The target was a bacterial NAD-dependent protein deacylase.

Target sequence: MDDQEALSRAAQALFRAERCLVLTGAGISLESGIPTFRGPGGLWEGFRAEELATPEAFAANPARVWRWYRWRAAQYGDCVPNGGHEVIAKLEGRFPDFLLATQNVDGLHPRAGSQRLVELHGTITTMRCEICGALEPFPDPVGPDEDPIPRCDGCHGRMRPHILWFGEQYWPGVLERAMGAARDAEVVLVVGTSGQVWPPAMLALEAKRIGAFLIDVNPDATEISAAADVHLRGPSGELLPQLWERLLALG

Starting minibinder sequence: MKSKISKIFDLLIELFKLLEEQGGDDSELKFLFKAYMNSDDDDDEEELNEIEDRLKELIKEYKEKQKKQ

The two are predicted to dock like this:
């Protein structure tokens, strides 16, 4: 299947469908310049993310974990949504039934205008009180001599990042919402995630098994690509705008 | 059979959640998911039953480990 035929088939599937699920992973964030903090070369002050993003690390040294997240937030602040994020936000308006489920925590989808979304692992843009559960925006920067640990406005309890750590359970209803959308979807658009990343891979493949048209957007071939009805091979920031133009040309 | 398929997928997700909580080896979860993916609703009922039974066993094992902690 050549590239033009693949784009045409994907656009036709989106045009005909009323129920759409979009799944995004780290690949779309990498295109905006979001650094990966997992795997080789992801050290901060000699620590891997797997050593810091745990309840145990936070209990042992909450200031260190907060300095790490404040540093991460600074990296994200220089990044902007790309054409892929923008198209996904525009796609939302074309479907009466739409969900975006993302494993990313960078906050770029909301910044691009996405509203019907679930952030499976939380978000860097929000902190949560450990005592009362109150959510507040991520804190303003502090000076190097200031206490990095924010306190809850309401109860003065210690705040933590609103991000799912290794060893923690998903929040109630989060996976259930994404599973429901996968079961109802007529078309699933998978962007920037591999077949090895769960639960997005499970959701996409289950939707395909039930009868959804599966569109994969990835520079690499993956297990999702192998099951997909269409694989758009390349960066999402380039391919999603082309797909959008094809969709608009259909009406 | 749609009920059976939906039930097996729910069990796969439940096992995934338990493995994420406990940091367990996910190789058998991935194997069972691939077997599930390759099963035909109408022609593979016995295989689906075997997958379901194995998932229930694994979930029980991980829940028992959880109680010991």
């Amino acid at each position: 299947m050549d590239d033009q035929e693949a784009l045409s088939r994907a656009a036709q599937a989106l045009f005909r469908a009323e129920r759409c699920l979009v799944l995004t992973g780290a690949g779309i964030s990498l295109e905006s310049g979001i650094p990966t903090f997992r795997g080789p070369g992801g050290l901060w002050e000699g620590f891997r993310a797997e050593e810091l993003a745990t309840p145990e690390a936070f209990a042992a040294n909450p200031a260190r974990v907060w300095r790490w997240y404040r540093w991460r937030a600074a990296q994200y602040g220089d990044c902007v949504p790309n054409g892929g994020h923008e198209v996904i936000a525009k796609l939302e308006g074309r479907f009466p039934d739409f969900l975006l489920a993302t494993q990313n925590v960078d906050g770029l989808h909301p910044r691009a205008g996405s509203q019907r979304l679930v952030e499976l692992h939380g978000t860097i843009t929000t902190m949560r009180c450990e005592i009362c559960g109150a959510l507040e925006p991520f804190p303003d920067p502090v000076g190097p001599d200031e206490d990095p640990i924010p306190r809850c406005d309401g109860c003065h309890g210690r705040m933590r990042p609103h991000i799912l750590w290794f060893g923690e359970q998903y929040w109630p209803g989060v996976l259930e919402r994404a599973m429901g959308a996968a079961r109802d979807a007529e078309v699933v658009l998978v962007v920037g995630t591999s077949g090895q990343v769960w639960p997005p891979a499970m959701l996409a493949l289950e939707a395909k098994r039930i009868g959804a048209f599966l569109i994969d957007v990835n520079p690499d071939a993956t297990e999702i690509s192998a099951a997909a009805d269409v694989h758009l091979r390349g960066p999402s920031g380039e391919l999603l705008p082309q797909l959008w133009e094809r969709l608009l040309a259909l009406g | 059979m749609k009920s059976k398929i939906s039930k097996i997928f729910d069990l796969l997700i439940e096992l995934f959640k338990l493995l994420e909580e406990q940091g367990g080896d996910d190789s058998e979860l991935k194997f069972l998911f691939k077997a599930y993916m390759n099963s035909d609703d109408d022609d593979d009922e016995e295989e689906l039953n075997e997958i379901e039974d194995r998932l229930k066993e694994l979930i029980k094992e991980y829940k028992e480990k959880q109680k010991k902690q």

All structures and outcomes here are model predictions, and none has been tested experimentally.

## Trial 1: F9Y/S39R

F9, on the binder's first helix, rested against target M179, M202 and E206, while S39, on the second, made a backbone hydrogen bond to target R209. With F9Y/S39R in place, predicted binding was far weaker than for the starting design.

No reliable binding pose emerged. The tyrosine hydroxyl may have fitted poorly between the methionines, or the arginine may have repelled target R209.

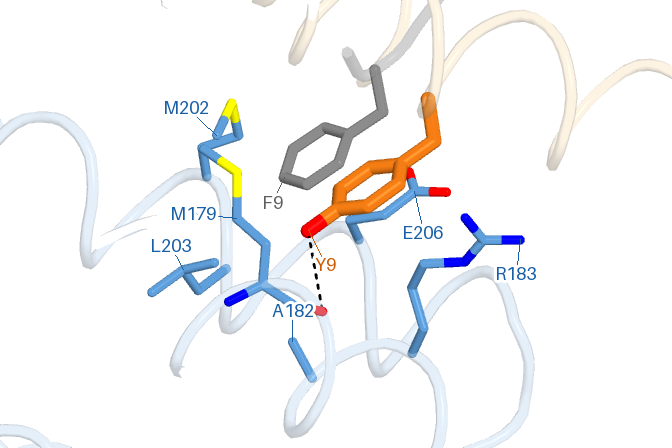
F9Y near target M179, M202 and E206, with the old side chain gray, the new one orange and target residues blue. These views use one predicted model apiece and draw its polar contacts as dashes; the text goes by what most predictions agree on, which may be fewer bonds.

## Trial 2: D10S/F16Y/E20L/F33L

Binder D10 formed a salt bridge with target R183, and loop residue E20 grazed target G167. F16 lay against target Y170, W198 and P199, and F33 against target W198, M202 and L205. As a variant of the starting design, this was a weaker predicted binder.

Its pose was uncertain, but losing a salt bridge and disturbing hydrophobic packing could both have contributed.

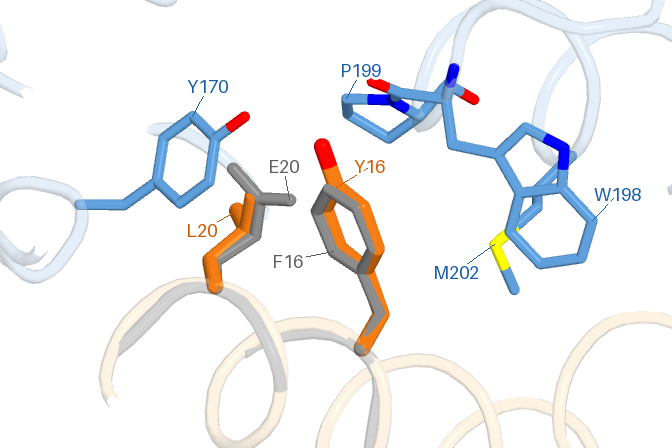
F16Y and E20L, overlaid on the earlier pose, with target Y170, W198 and P199.

## Trial 3: I5R

I5, early in the binder's first helix, leaned on target R209. I5R was a predicted gain for binding and became the working design.

R5 kept that contact despite bringing like charges together. Binder Y36 gained a hydrogen bond to target R209 as binder S39 lost its own. That exchange may have helped, but the contacts offered no clear explanation.

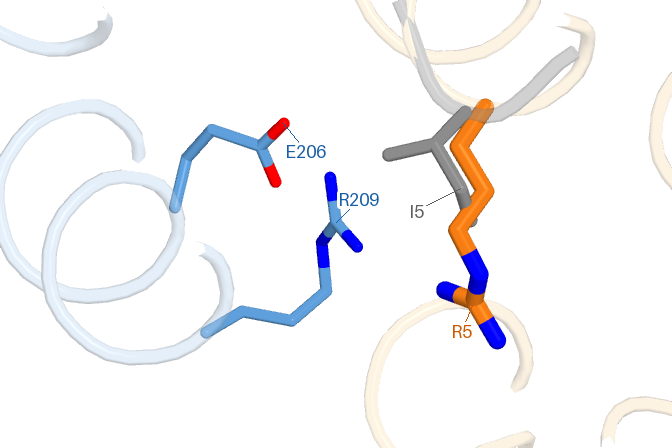
I5R beside target E206 and R209.

## Trial 4: I13V/K17E/K30L/K34H

Binder I13 touched target M179 and M202, while K17 met target L175 and paired with E176. On the second helix, K30 lay against target W198 and K34 brushed target E223. In terms of predicted binding, these mutations were a large step backward from the working design.

The variant could not be placed reliably. Reversing the charge facing target E176 was a plausible cause, though not separable from the other changes.

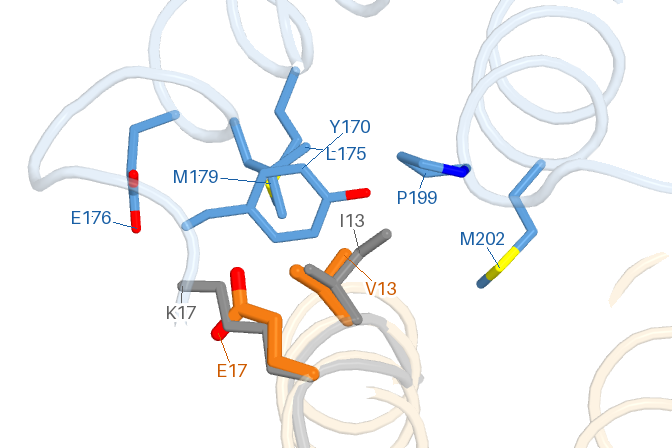
I13V and K17E, overlaid on the earlier pose, with target L175, E176 and M179.

## Trial 5: F9M/I13L/F16K/E20L

Binder F9 and I13 shared target M179 and M202, F16 covered target Y170, W198 and P199, and E20 skimmed target G167. Swapping in these mutations left a far weaker predicted binder.

There was no dependable pose to inspect, but a charged lysine would probably be costly on the ring-lined surface that F16 had occupied.

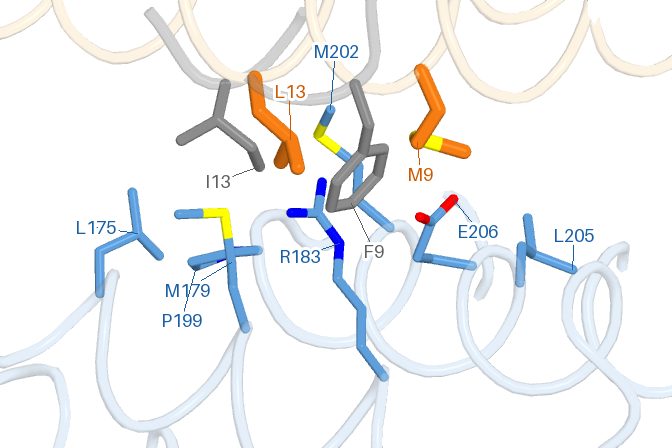
F9M and I13L near target M179 and M202.

## Trial 6: L12F/K17N/E20G/E21P

Binder L12 only just reached target M202, and K17 met target L175 and E176. In the loop, E20 grazed target G167 and E21 hydrogen-bonded to target Q169. In the model, this variant seemed to bind more strongly than the working design, and replaced it.

F12 settled against target M202, N17 hydrogen-bonded to target E176, and P21 nestled against target H121, L164 and Y170. G20 made only light contact, but binder L18 and Q22 engaged target Q169 and F166, respectively. Flexible glycine beside rigid proline may have reshaped the loop to fit, while the larger F12 extended the hydrophobic face.

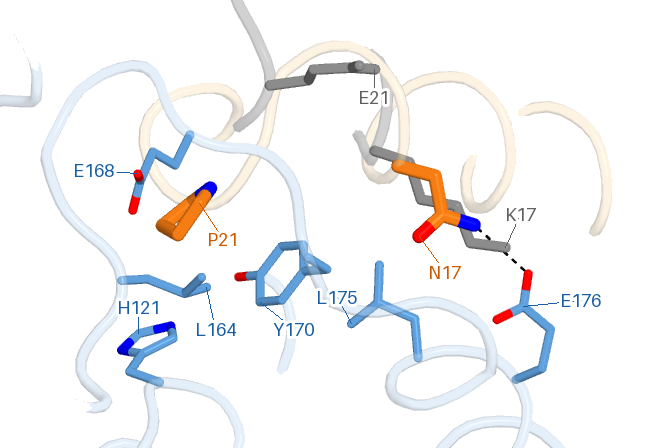
E21P and K17N, with the old binder overlaid on the new pose, near target H121, L164, Y170 and E176.

## Trial 7: R5K/F12M/I13M/Y36F

Binder R5, F12 and I13 touched target R209, M202 and M179, respectively, and Y36 hydrogen-bonded to target E206 and R209. With these mutations in place, computed binding was weaker than for the working design.

K5 and M12 kept their partners, and M13 added target L175 and L203. F36, lacking the hydroxyl, lost the hydrogen bonds and most of its contact, which may have outweighed the extra packing.

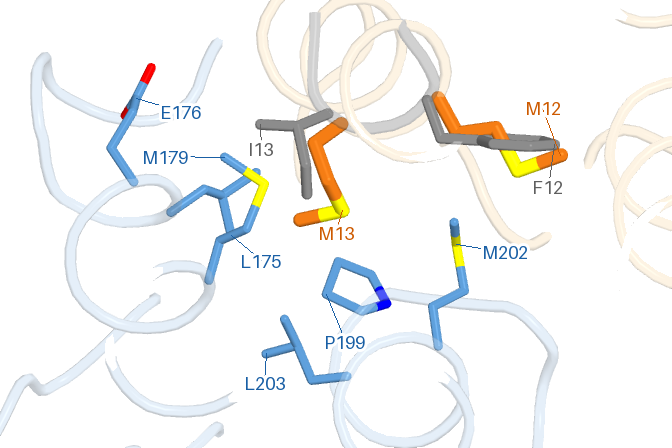
I13M and F12M near target L175, M179, M202 and L203.

## Trial 8: D10Y/I13P/N17D/G24V

Binder D10 paired with target R183, I13 touched target M179, N17 hydrogen-bonded to target E176, and G24 brushed target W198. As a variant of the working design, this was predicted to be a much weaker binder.

Y10, P13 and V24 all found packing partners, but the salt bridge to target R183 vanished and D17 put a negative charge beside target E176. Proline, which cannot donate a backbone hydrogen bond, probably also strained the first helix.

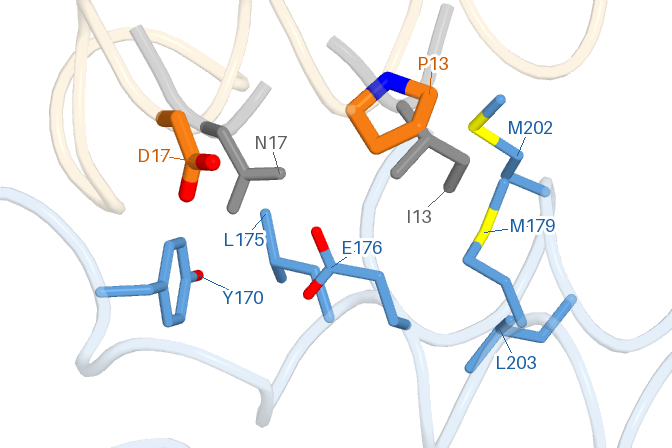
N17D and I13P near target L175, E176 and M179.

## Trial 9: S6I/F9G/F16I/Q22I

Binder S6 hydrogen-bonded to target R183. F9 lay among target M179, M202, L203 and E206, F16 touched target W198 and M202, and Q22 engaged target F166 and the G167 backbone. The combination was a predicted loss for binding.

I16 reached additional target residues, but G9 gave up nearly all the ring's packing, and I6 and I22 could not form side-chain hydrogen bonds. The gap at binder position 9 likely contributed.

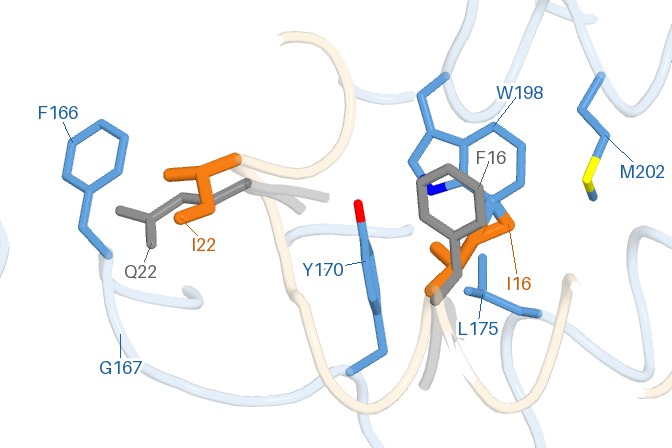
F16I and Q22I near target F166, Y170, W198 and M202.

## Trial 10: D10E

Binder D10 still formed its salt bridge with target R183. In terms of predicted binding, D10E was neither a gain nor a loss, and the working design kept D10.

E10 preserved the bridge and added packing against target M179 and R183, while binder Y36 lost its hydrogen bond to target R209. Either acid apparently served about equally well.

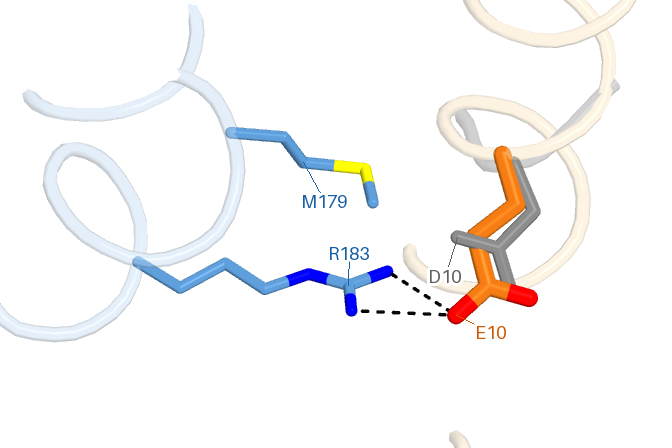
D10E beside target M179 and R183.

## Trial 11: S6E/K34Y/M37L/S39A

Binder S6 hydrogen-bonded to target R183, and M37 rested on target L205 and R209. K34 and S39 by now had no lasting contacts. Swapping in these mutations produced a stronger predicted binder, which became the working design.

Y34 lay against target L205 and hydrogen-bonded to target E223, a double role suited to tyrosine's ring and hydroxyl. L37 kept the methionine's partners, E6 and A39 made little or no contact, and binder D40 gained a salt bridge to target R209. A better-seated second helix was a plausible reason.

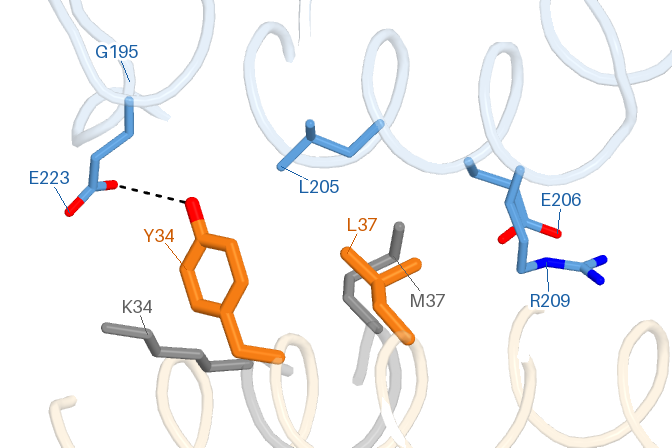
M37L and K34Y near target L205, R209 and E223.

## Trial 12: G20P/D40S

Binder G20 lightly touched target E168, Q169 and Y170, while D40 paired with target R209. This variant seemed, by prediction, to bind more strongly than the working design, and was carried forward.

P20 rested on target G167, P21 reached target Q169, and Q22 gained a hydrogen bond to the target L164 backbone. S40 gave up the salt bridge. Consecutive prolines may have held the loop in a useful shape, although neither mutation was tried alone.

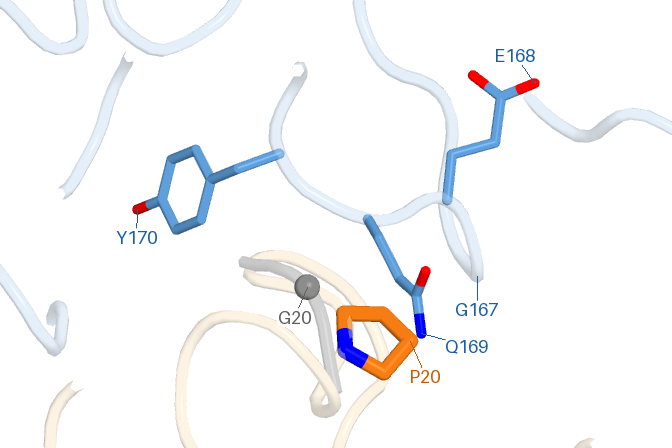
G20P beside target G167, E168, Q169 and Y170.

## Trial 13: F9Q/P20K/D26Q/F33N

Binder F9 and F33 together covered target M179, W198, M202, L205 and E206. P20 touched target G167, and D26 grazed target W198. With these mutations in place, modelled binding was far weaker than for the working design.

No trustworthy pose was found. Replacing both rings with polar amides probably stripped away much of the interface's hydrophobic center.

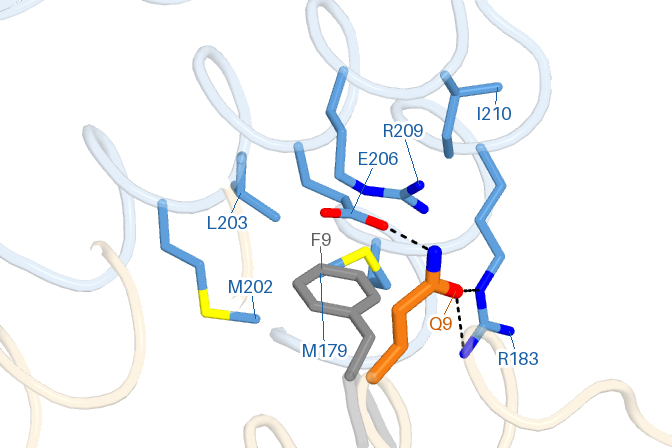
F9Q near target M179, M202 and E206.

## Trial 14: R5W/F16M/Q22M/Y36D

Binder R5 touched target R209, and F16 covered target W198, P199 and M202. Q22 hydrogen-bonded to target R38 and the L164 backbone, and Y36 to target E206 and R209. As a variant of the working design, this was a far weaker binder in the model.

W5, M16 and M22 all made packing contacts, and D36 formed a salt bridge with target R209. These apparently could not replace the glutamine's side-chain hydrogen bonds and the rings of F16 and Y36.

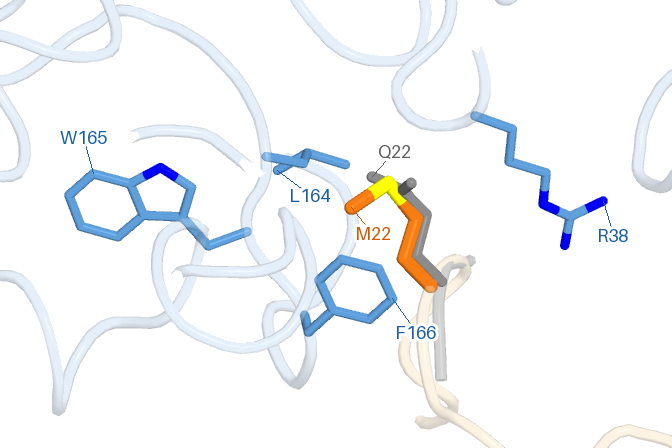
Q22M near target R38, L164, W165 and F166.

## Trial 15: D10E/G23A

Binder D10 now only skimmed target M179 and R183, and loop residue G23 brushed target F166. D10E/G23A was a computed loss for binding.

E10 paired with target R183, but A23 made no lasting contact and binder P21 lost touch with target H121 and Q169. Since D10E alone had been neutral, albeit in an earlier design, alanine was the likelier cause, perhaps by restricting the loop's backbone.

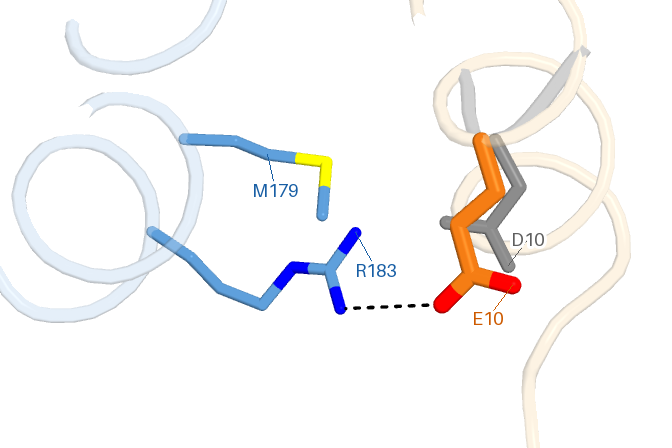
D10E near target M179 and R183.

## Trial 16: E14K/P20G/Q22G/G24P

Binder P20 rested on target G167, and Q22 engaged target R38, L164, F166 and G167. E14 and G24 had no regular partners. In terms of expected binding, the set was a step backward from the working design.

K14 and P24 gained no contacts, and both new glycines touched the target only faintly. Losing Q22's hydrogen bonds and P20's rigidity probably loosened the loop's hold.

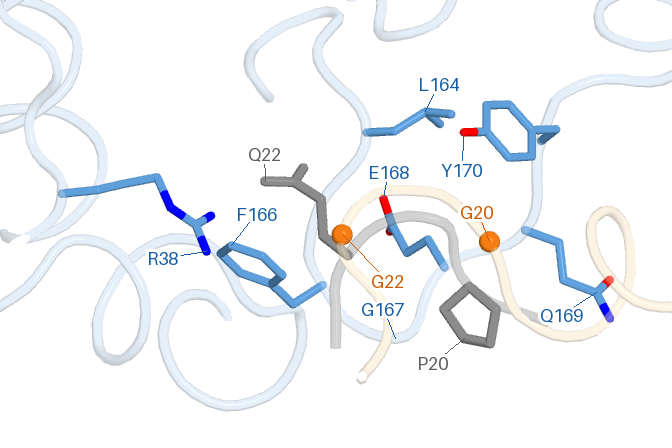
Q22G and P20G near target R38, L164, F166 and G167.

## What the predictions favored

The best design came from trial 12 and was predicted to bind far better than the start, with a confidently modelled interface. It carried I5R/S6E/L12F/K17N/E20P/E21P/K34Y/M37L/S39A/D40S.

Final sequence: MKSKREKIFDLFIELFNLLPPQGGDDSELKFLFYAYLNASDDDDEEELNEIEDRLKELIKEYKEKQKKQ

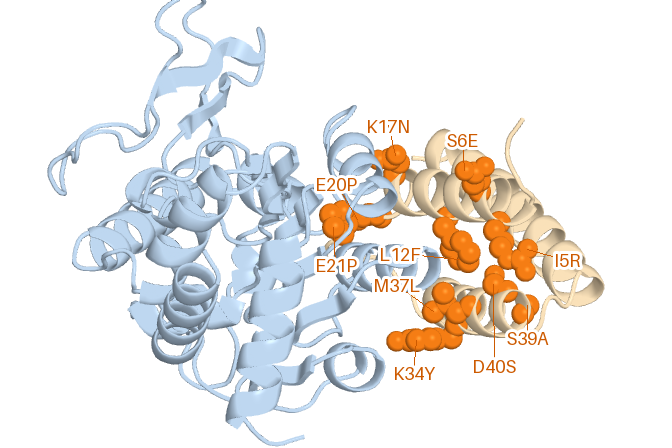
The final complex, with the target pale blue, the binder pale orange and side chains that differ from the start as orange spheres.

Most mutations came in groups, so individual preferences remained inferences. The predictions favored a hydrophobic binder face of F9, F12, I13, F16, F33 and L37 over target L175, M179, W198, P199, M202 and L205. Around it, they favored side chains that both packed and hydrogen-bonded: binder N17 at target E176, Y34 at target E223, and Y36 at target E206 and R209. Arginine outperformed isoleucine at binder position 5, despite the nearby positive charge.

In the binder's loop, the preferred arrangement was P20 and P21 against the target's G167–Y170 stretch, Q22 bonding to target R38 and nearby backbone, and glycine at position 23.

The changes to avoid, judging by the weaker predicted binders, were polar or smaller replacements for F9, F16 and F33, proline within the first helix, an acid facing target E176, and loss of the hydrogen-bonding side chains of binder Q22 and Y36.